A phenylalanine flanked by arginines sits at the centre of the site on the target, a DUF1080 domain-containing protein from Verrucomicrobiota. The binder is a 116-residue nanobody. Nothing here is measured: every structure and effect is a prediction.

Target sequence: MALGLSLLSPSAAPAADGKASDAAGTWTWTVPGRNGGPERKSTLKLAVDGEKLTGKVTSPGRGGNGTPTETAIEDGKIKDGEVSFKVNREFNGNKFIAAYKGKLEGDSIKGKIEIERDGEKQSRDWEAKREVEKKP

Starting nanobody: EVQLVESGGGLVQPGRSLTLSCAASGFTISNADLGWYRQAPGKQRELVAAIWSRRIRYADSVKGRFTISRDNAKNSIYLQMNSLRPEDTALYYCAALDMLELVEYWGQGTQVTVSS

The predicted pose of the binder on its target:
């Protein structure tokens, strides 16, 4: 019976004190319903590799029937508790980039989404909440 | 509550004109990317015309015949459809992306039927 002493482990990691790994997981935020319908959710799934973030955003319906869309994030970064990433979007045949940036605080990411099209910038406040995973 | 309500559809003969209207409530269209879509039976929904900021786009099949316009004071957009053809028969939808909320809104549609 081999005693695997891989306990020489990760405690010495020079990485930021838990903050980068805290970005991993599933995050949600609410968007308004259509025609008085129920509120809908956008979902962000994040994986962390050092200071890099990868993942995808699932947005509620761009189609007439509300079909969700899923888009990979680009340029994902986590540093000093700051999360940032970009999502390429298209509406009415016009492509644009939505840039997400926020501060990771416990079970929240609070910040802004910035959109730039044709040299015009618009922004809104953004707050995502961690979705609690069920444990087996 | 957010609504987009289309009106102005109907049955018309080829060569005639119709104006579709889309009234928005619950948000302000001035910052929205706005468009008209249509879907004929058995076909994919397609963009007909879009207006965003100072830019207007038309599907090739409607250029020179259809005109999209926006009236921010009435919080409404319009589609003037001239020289209608049987191929224009479809359910026409108004659609908006509220750029501040990043949320898509769609109307219920208004039927346009072009036949003899």
């Amino acid at each position: 019976m081999a005693l695997g002493l891989s306990l020489l482990s990760p405690s010495a990691a020079p990485a930021a004190d838990g903050k980068a790994s805290d970005a991993a997981g599933t995050w949600t935020w609410t968007v308004p319903g259509r025609n008085g319908g129920p509120e809908r959710k956008s979902t962000l799934k994040l994986a962390v590799d050092g200071e890099k973030l990868t993942g995808k955003v699932t947005s509620p319906g761009r189609g007439g029937n509300g079909t969700p869309t899923e888009t990979a994030i680009e340029d994902g970064k986590i540093k000093d508790g700051e999360v940032s990433f970009k999502v390429n979007r298209e509406f009415n045949g016009n492509k644009f980039i939505a840039a997400y940036k926020g501060k990771l605080e416990g079970d929240s990411i609070k910040g802004k989404i910035e959109i730039e099209r044709d040299g015009e910038k618009q922004s809104r406040d953004w707050e995502a909440k961690r979705e609690v995973e069920k444990k087996p | 509550e957010v609504q987009l309500v289309e009106s102005g559809g109907g049955l018309v003969q080829p060569g005639r004109s119709l104006t579709l209207s889309c009234a928005a409530s619950g948000f302000t269209i001035s910052n929205a990317d706005l468009g008209w879509y249509r879907q004929a039976p058995g076909k994919q929904r397609e963009l007909v015309a879009a207006i965003w900021s100072r830019r207007i786009r038309y599907a090739d099949s409607v250029k020179g015949r259809f005109t999209i316009s926006r009236d921010n004071a009435k919080n409404s957009i319009y589609l003037q459809m001239n020289s209608l053809r049987p191929e224009d028969t479809a359910l026409y939808y108004c659609a908006a992306l509220d750029m501040l909320e990043l949320v898509e809104y769609w109307g219920q549609g208004t039927q346009v039927t072009v036949s003899s």

Numbering is sequential along each chain and follows no antibody scheme. The phenylalanine is target F91. At the start, the binder's CDR3 covers it and the hydrophobic target residues F96, I113 and I115, while CDR1 and CDR2 meet target N92, R117 and D118. Each variant is made from the current lead, initially the starting nanobody.

The first variant is R55K+R57S+M99S. In CDR2, R55 forms a salt bridge with target D118 and R57 hydrogen-bonds to the backbone of target G93; in CDR3, M99 rests against target F96, I115 and R117. The predicted hold on the target is neither tighter nor looser, so the lead stays. All three new residues only graze the target, and the contacts do not explain why this costs so little.

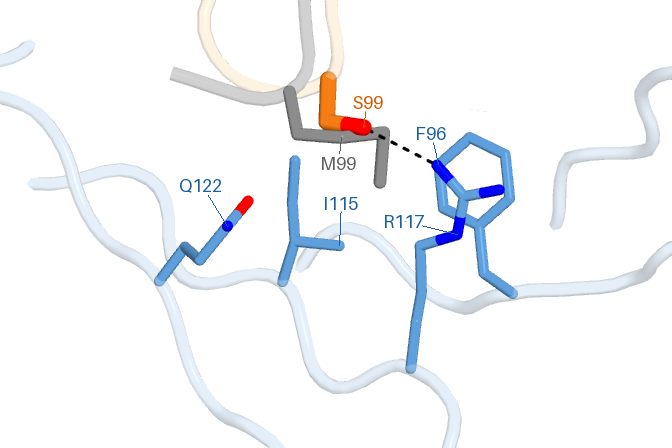
M99S with target F96, I115, R117 and Q122; close-ups show the old side chain in gray, the new in orange and target residues in blue. In every panel, a dashed line is a polar contact in that particular model; some don't hold up in repeat predictions, and the text doesn't count them.

L102D replaces a CDR3 leucine that lies against target I113 and I115. Predicted affinity declines, and the mutation is dropped. The variant cannot be placed reliably on the target. In this arrangement, a carboxylate beside two isoleucines would probably shed water without gaining a polar partner.

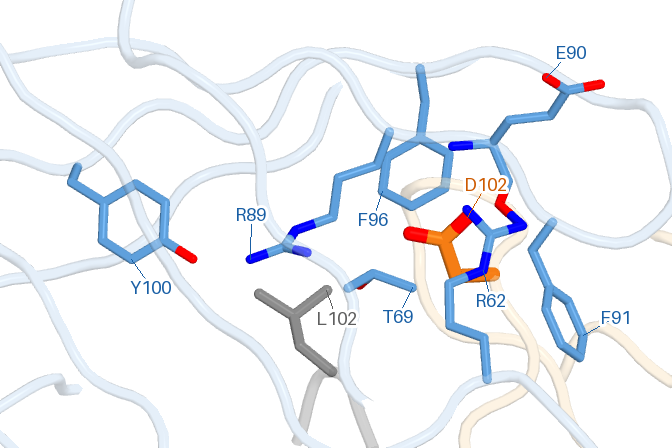
L102D laid onto the earlier design's pose, with target R62, T69, R89, E90, F91, F96 and Y100.

W52Y+R55G+E101D alters binder W52, which leans on target R117 and D118, and binder R55 and E101, which pair with target D118 and R124 respectively. Affinity is estimated to be lower than that of the current lead. No dependable complex emerges. Shorter side chains may fail to reach their partners, but the effects cannot be separated.

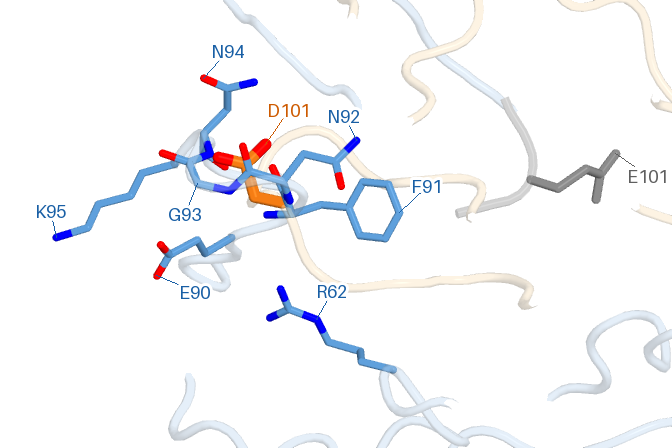
E101D laid onto the earlier design's pose, with target R62 and E90 through K95.

R55K alone changes the CDR2 arginine that pairs with target D118. Computed affinity shows no real departure from the current lead, which is kept. Lysine preserves the salt bridge, suggesting that either positive side chain can serve this aspartate.

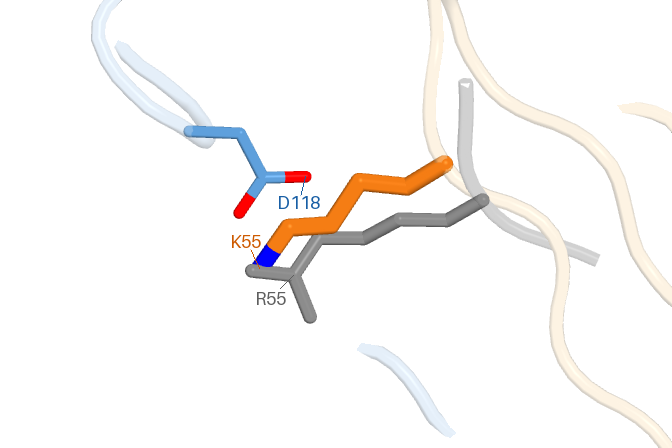
R55K with target D118.

S53H puts a ring on a CDR2 position with no consistent target contact. Modelled affinity is maintained, and the lead is unchanged. The histidine touches target E120 and binder L102 gains a backbone hydrogen bond with target R89, but lost CDR3 packing on target I113 and R117 may offset this.

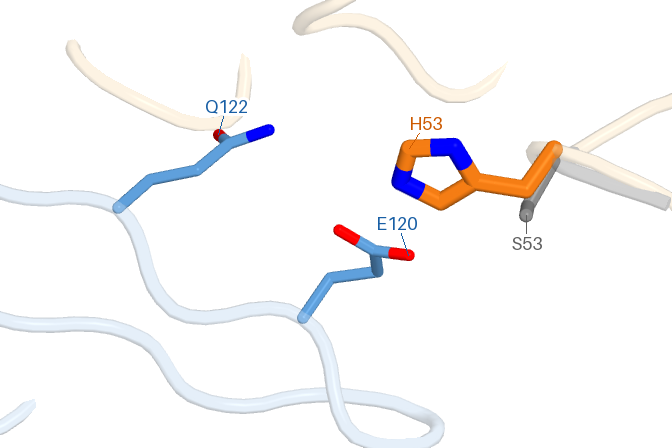
S53H with target E120 and Q122.

E104P replaces a CDR3 glutamate that pairs with target R62, lies against target F91 and makes a backbone hydrogen bond with target R40. With it in place, predicted binding falls, so E104 stays. The variant's placement is uncertain. Proline removes both the charge and the backbone NH and restricts the loop, any of which could matter.

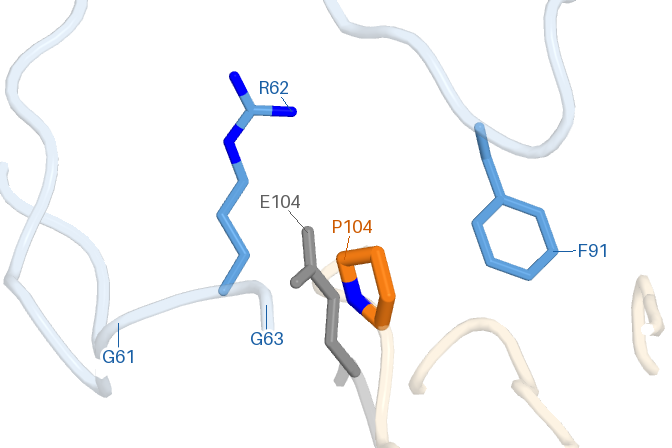
E104P with target G61, R62, G63 and F91.

I29V+W52L+L97Y spans all three CDRs. Binder I29 has no regular partner, W52 leans on target R117 and D118, and L97 sits against target F91 and F96. The predicted hold is tighter, and this variant becomes the current lead. V29 stays off the interface, L52 makes only light contact, and Y97 meets target F91. The nanobody also shifts: its S53 and R54 reach target R117 and E120, while its D33 and L34 lose hydrogen bonds to target N92. Aromatic pairing at 97 and less bulk at 52 may favor the new seating, though neither is tested alone.

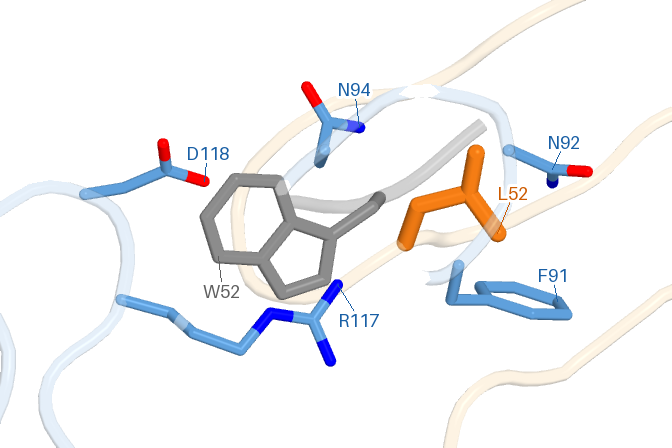
W52L with target F91, N92, N94, R117 and D118.

Y97L+E101Q+L102P is confined to CDR3. In the shifted lead, Y97 touches target F91, E101 hydrogen-bonds to target W29 and S42, and L102 lies against target S59, T69 and R89. Predicted affinity declines sharply, and the variant is discarded. It has no trustworthy bound structure; the lost ring, the lost charge and a proline-distorted loop are all possible causes.

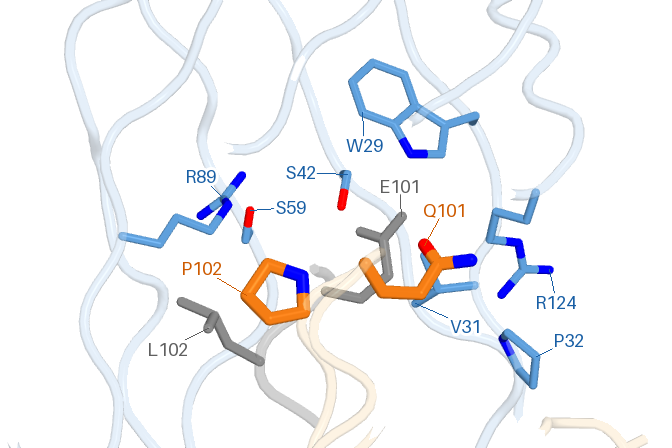
E101Q and L102P with target W29, V31, P32, S42, S59, R89 and R124.

E101R reverses the charge of the glutamate touching target W29, V31 and S42. Affinity is estimated to be far lower than that of the current lead. No clear binding mode is found. Target R124 is nearby, so a long, positive side chain probably brings repulsion as well as crowding.

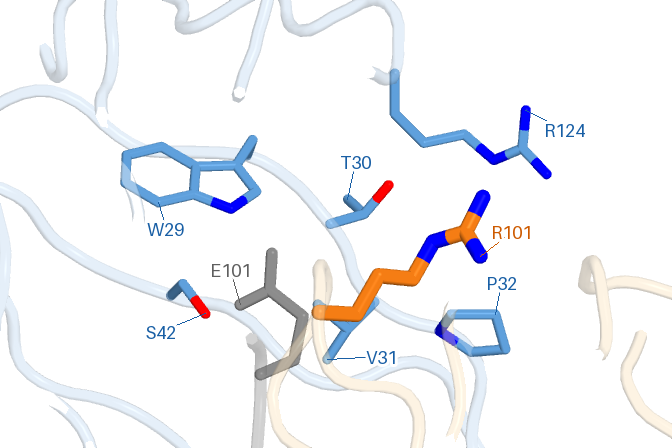
E101R with target W29, T30, V31, P32, S42 and R124.

R57P+Y97S+Y105F changes binder R57, now without a steady partner, Y97 on target F91, and Y105, which touches target R34 and hydrogen-bonds to the backbone of target P32. Computed affinity shows a large decline from the current lead. The complex is too uncertain to read. Losing the ring at 97 or the hydroxyl at 105 could contribute, as could proline in CDR2.

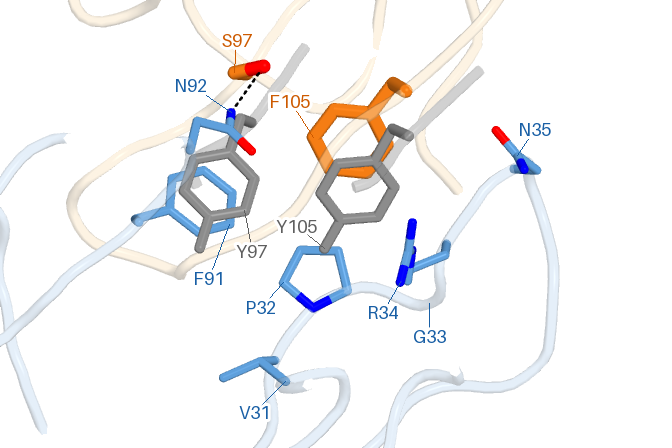
Y105F and Y97S with target V31 through N35, F91 and N92.

E101V puts a branched hydrophobic residue where glutamate hydrogen-bonds to target W29 and S42. Modelled affinity decreases relative to the current lead. Valine packs against target V31 and R124 but cannot make those bonds, and binder L100 and Y105 lose hydrogen bonds to target R89 and P32. The branched side chain may nudge the surrounding loop out of position.

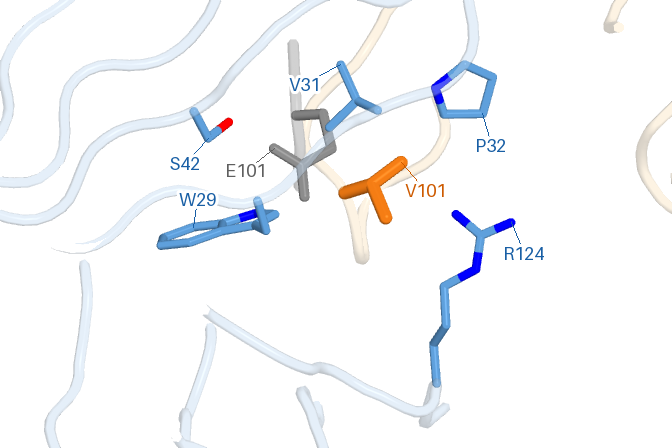
E101V with target W29, V31, P32, S42 and R124.

L100D replaces a CDR3 leucine that nestles against target I113 and R124 and makes a backbone hydrogen bond with target R89. Predicted binding falls steeply, so L100 stays. The variant finds no convincing position. Despite the nearby arginine, this spot seems to need nonpolar packing more than an opposite charge.

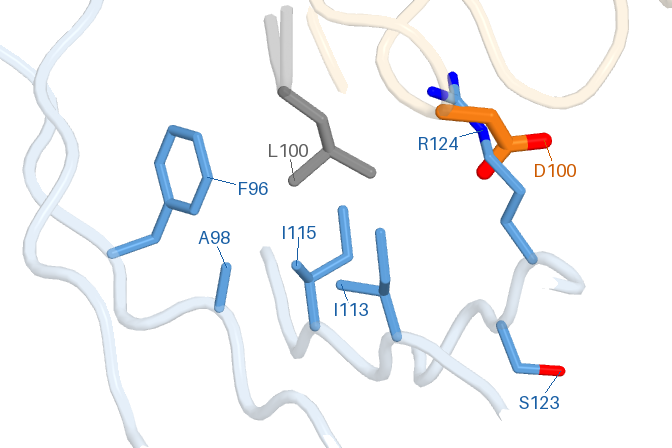
L100D laid onto the earlier design's pose, with target F96, A98, I113, I115, S123 and R124.

L102D is now made in the current lead, where the leucine touches target S59, T69 and R89. The predicted hold is tighter, and the mutation joins the lead. The aspartate hydrogen-bonds to target S59 and forms salt bridges with target R62 and R89, while binder Y37 and R57 gain hydrogen bonds to target N92. The same mutation hurts the starting design, where this position faces isoleucines. The likely difference is that the shift has given it polar, positive neighbours.

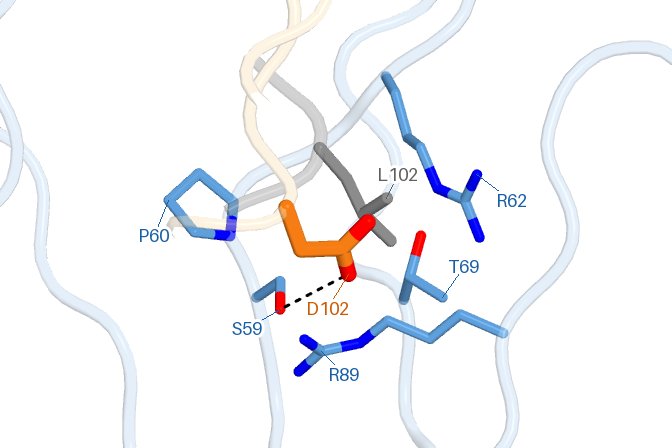
L102D with target S59, P60, R62, T69 and R89.

R57W+E101D+D102L alters three polar residues. Binder R57 bonds to the backbone of target N92, E101 contacts target W29, V31 and R124, and D102 engages target S59, R62 and R89. Predicted affinity declines greatly, and the lead stands. W57 has no lasting contact, D101 still pairs with target R124 but misses W29, and L102 merely rests on target R89. The lost salt bridges at 102 are a plausible cause, though the other mutations may share in it.

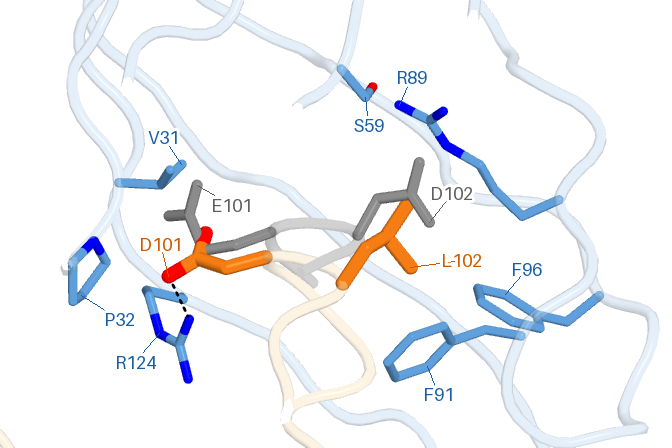
D102L and E101D with target V31, P32, S59, R89, F91, F96 and R124.

E101S shortens the glutamate that hydrogen-bonds to target W29, touches V31 and pairs with R124. Affinity is estimated to be close to that of the current lead, which keeps E101. Serine only brushes target V31, S42 and R124. The glutamate's contacts therefore look dispensable, at least with binder D102 present, and a small polar residue may avoid the difficulties of valine or arginine.

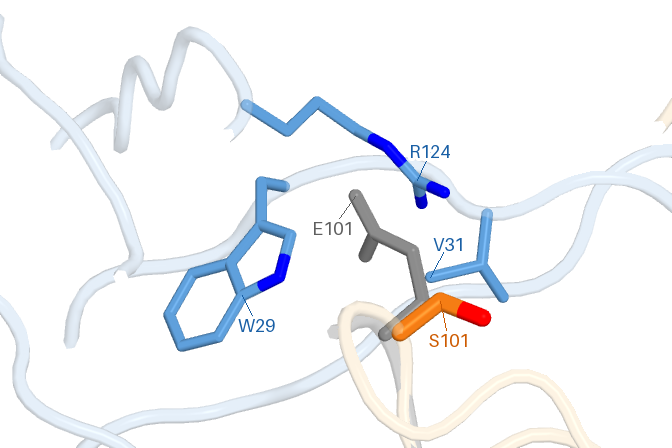
E101S with target W29, V31 and R124.

S53L+R57G+D102I replaces binder S53 and R57, hydrogen-bonded to target D118 and N92 respectively, and the aspartate bridging target R62 and R89. Computed affinity drops far below that of the current lead. No reliable arrangement is obtained. None of the new side chains can hydrogen-bond or carry a charge, which may account for their combined cost.

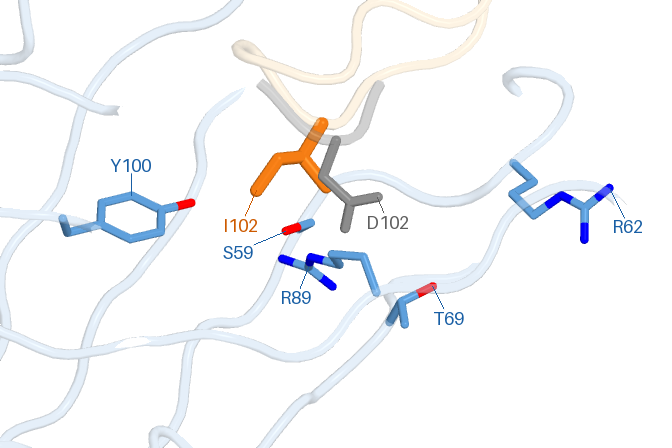
D102I with target S59, R62, T69, R89 and Y100.

In R54F+R55L+Y97I, the outgoing R54 skims target D118, R55 bonds to target N94 and D118, and Y97 lies against target R62, F91 and F96. Modelled affinity decreases markedly, and the lead is retained. The bound geometry is unresolved. CDR2 loses positive charge beside an acidic patch while CDR3 loses an aromatic ring, and either could be responsible.

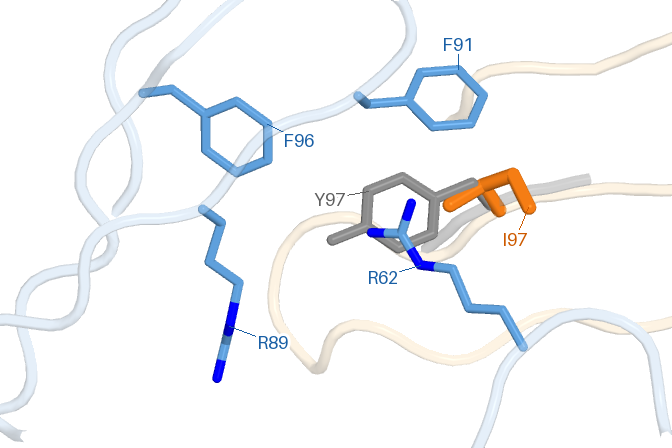
Y97I with target R62, R89, F91 and F96.

N31T+D98L+M99L changes CDR1's N31, in faint contact with target Q122, and two CDR3 residues: D98, paired with target R124, and M99, against target F96, I115 and R117. With these in place, predicted binding rises, and the variant becomes the current lead. T31 makes a backbone hydrogen bond with target Q122, L98 has no stable partner, and L99 keeps the packing on target F96 and I115. Binder Y105 also regains its bond to target P32. The added bonds or the less flexible leucine at 99 may outweigh the lost salt bridge, but no single mutation can be credited.

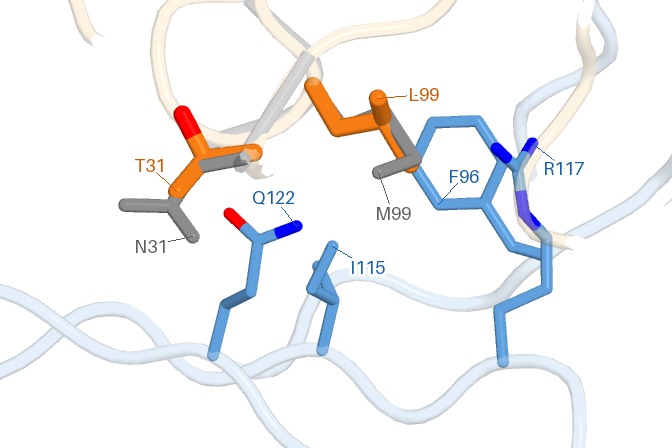
M99L and N31T with target F96, I115, R117 and Q122.

This last lead, I29V+N31T+W52L+L97Y+D98L+M99L+L102D, is the best design overall. It is predicted to bind far better than the start, with moderate confidence in the modelled interface.

Final sequence: EVQLVESGGGLVQPGRSLTLSCAASGFTVSTADLGWYRQAPGKQRELVAAILSRRIRYADSVKGRFTISRDNAKNSIYLQMNSLRPEDTALYYCAAYLLLEDVEYWGQGTQVTVSS

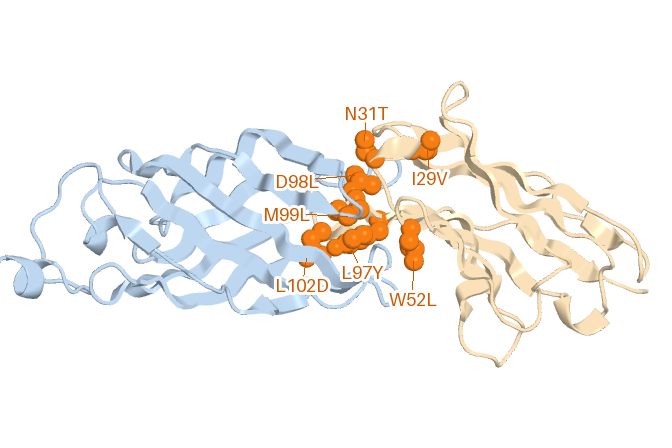
The whole final complex, with the target in pale blue, the binder in pale orange and side chains that differ from the start as orange spheres.

The predictions favor a binder whose CDR3 covers the target's hydrophobic centre and meets the surrounding arginines with acids. That means tyrosine at 97 against target F91, F96 and R62, although it is never tested alone, and leucines at 99 and 100 over target F96, I113 and I115, with the firmer evidence at 100. Glutamate suits 104, beside target R62, and aspartate suits 102 provided it faces target S59, R62 and R89. At the edges, the favored design keeps Y105 on target P32, Y37 and R57 on target N92, and polar or positive residues at 53 to 55 near target N94, D118 and E120. Position 101 accepts glutamate or serine. The predictions argue against arginine or valine at 101, proline in the contacting stretch of CDR3, and any acid pointed into the target's isoleucine patch.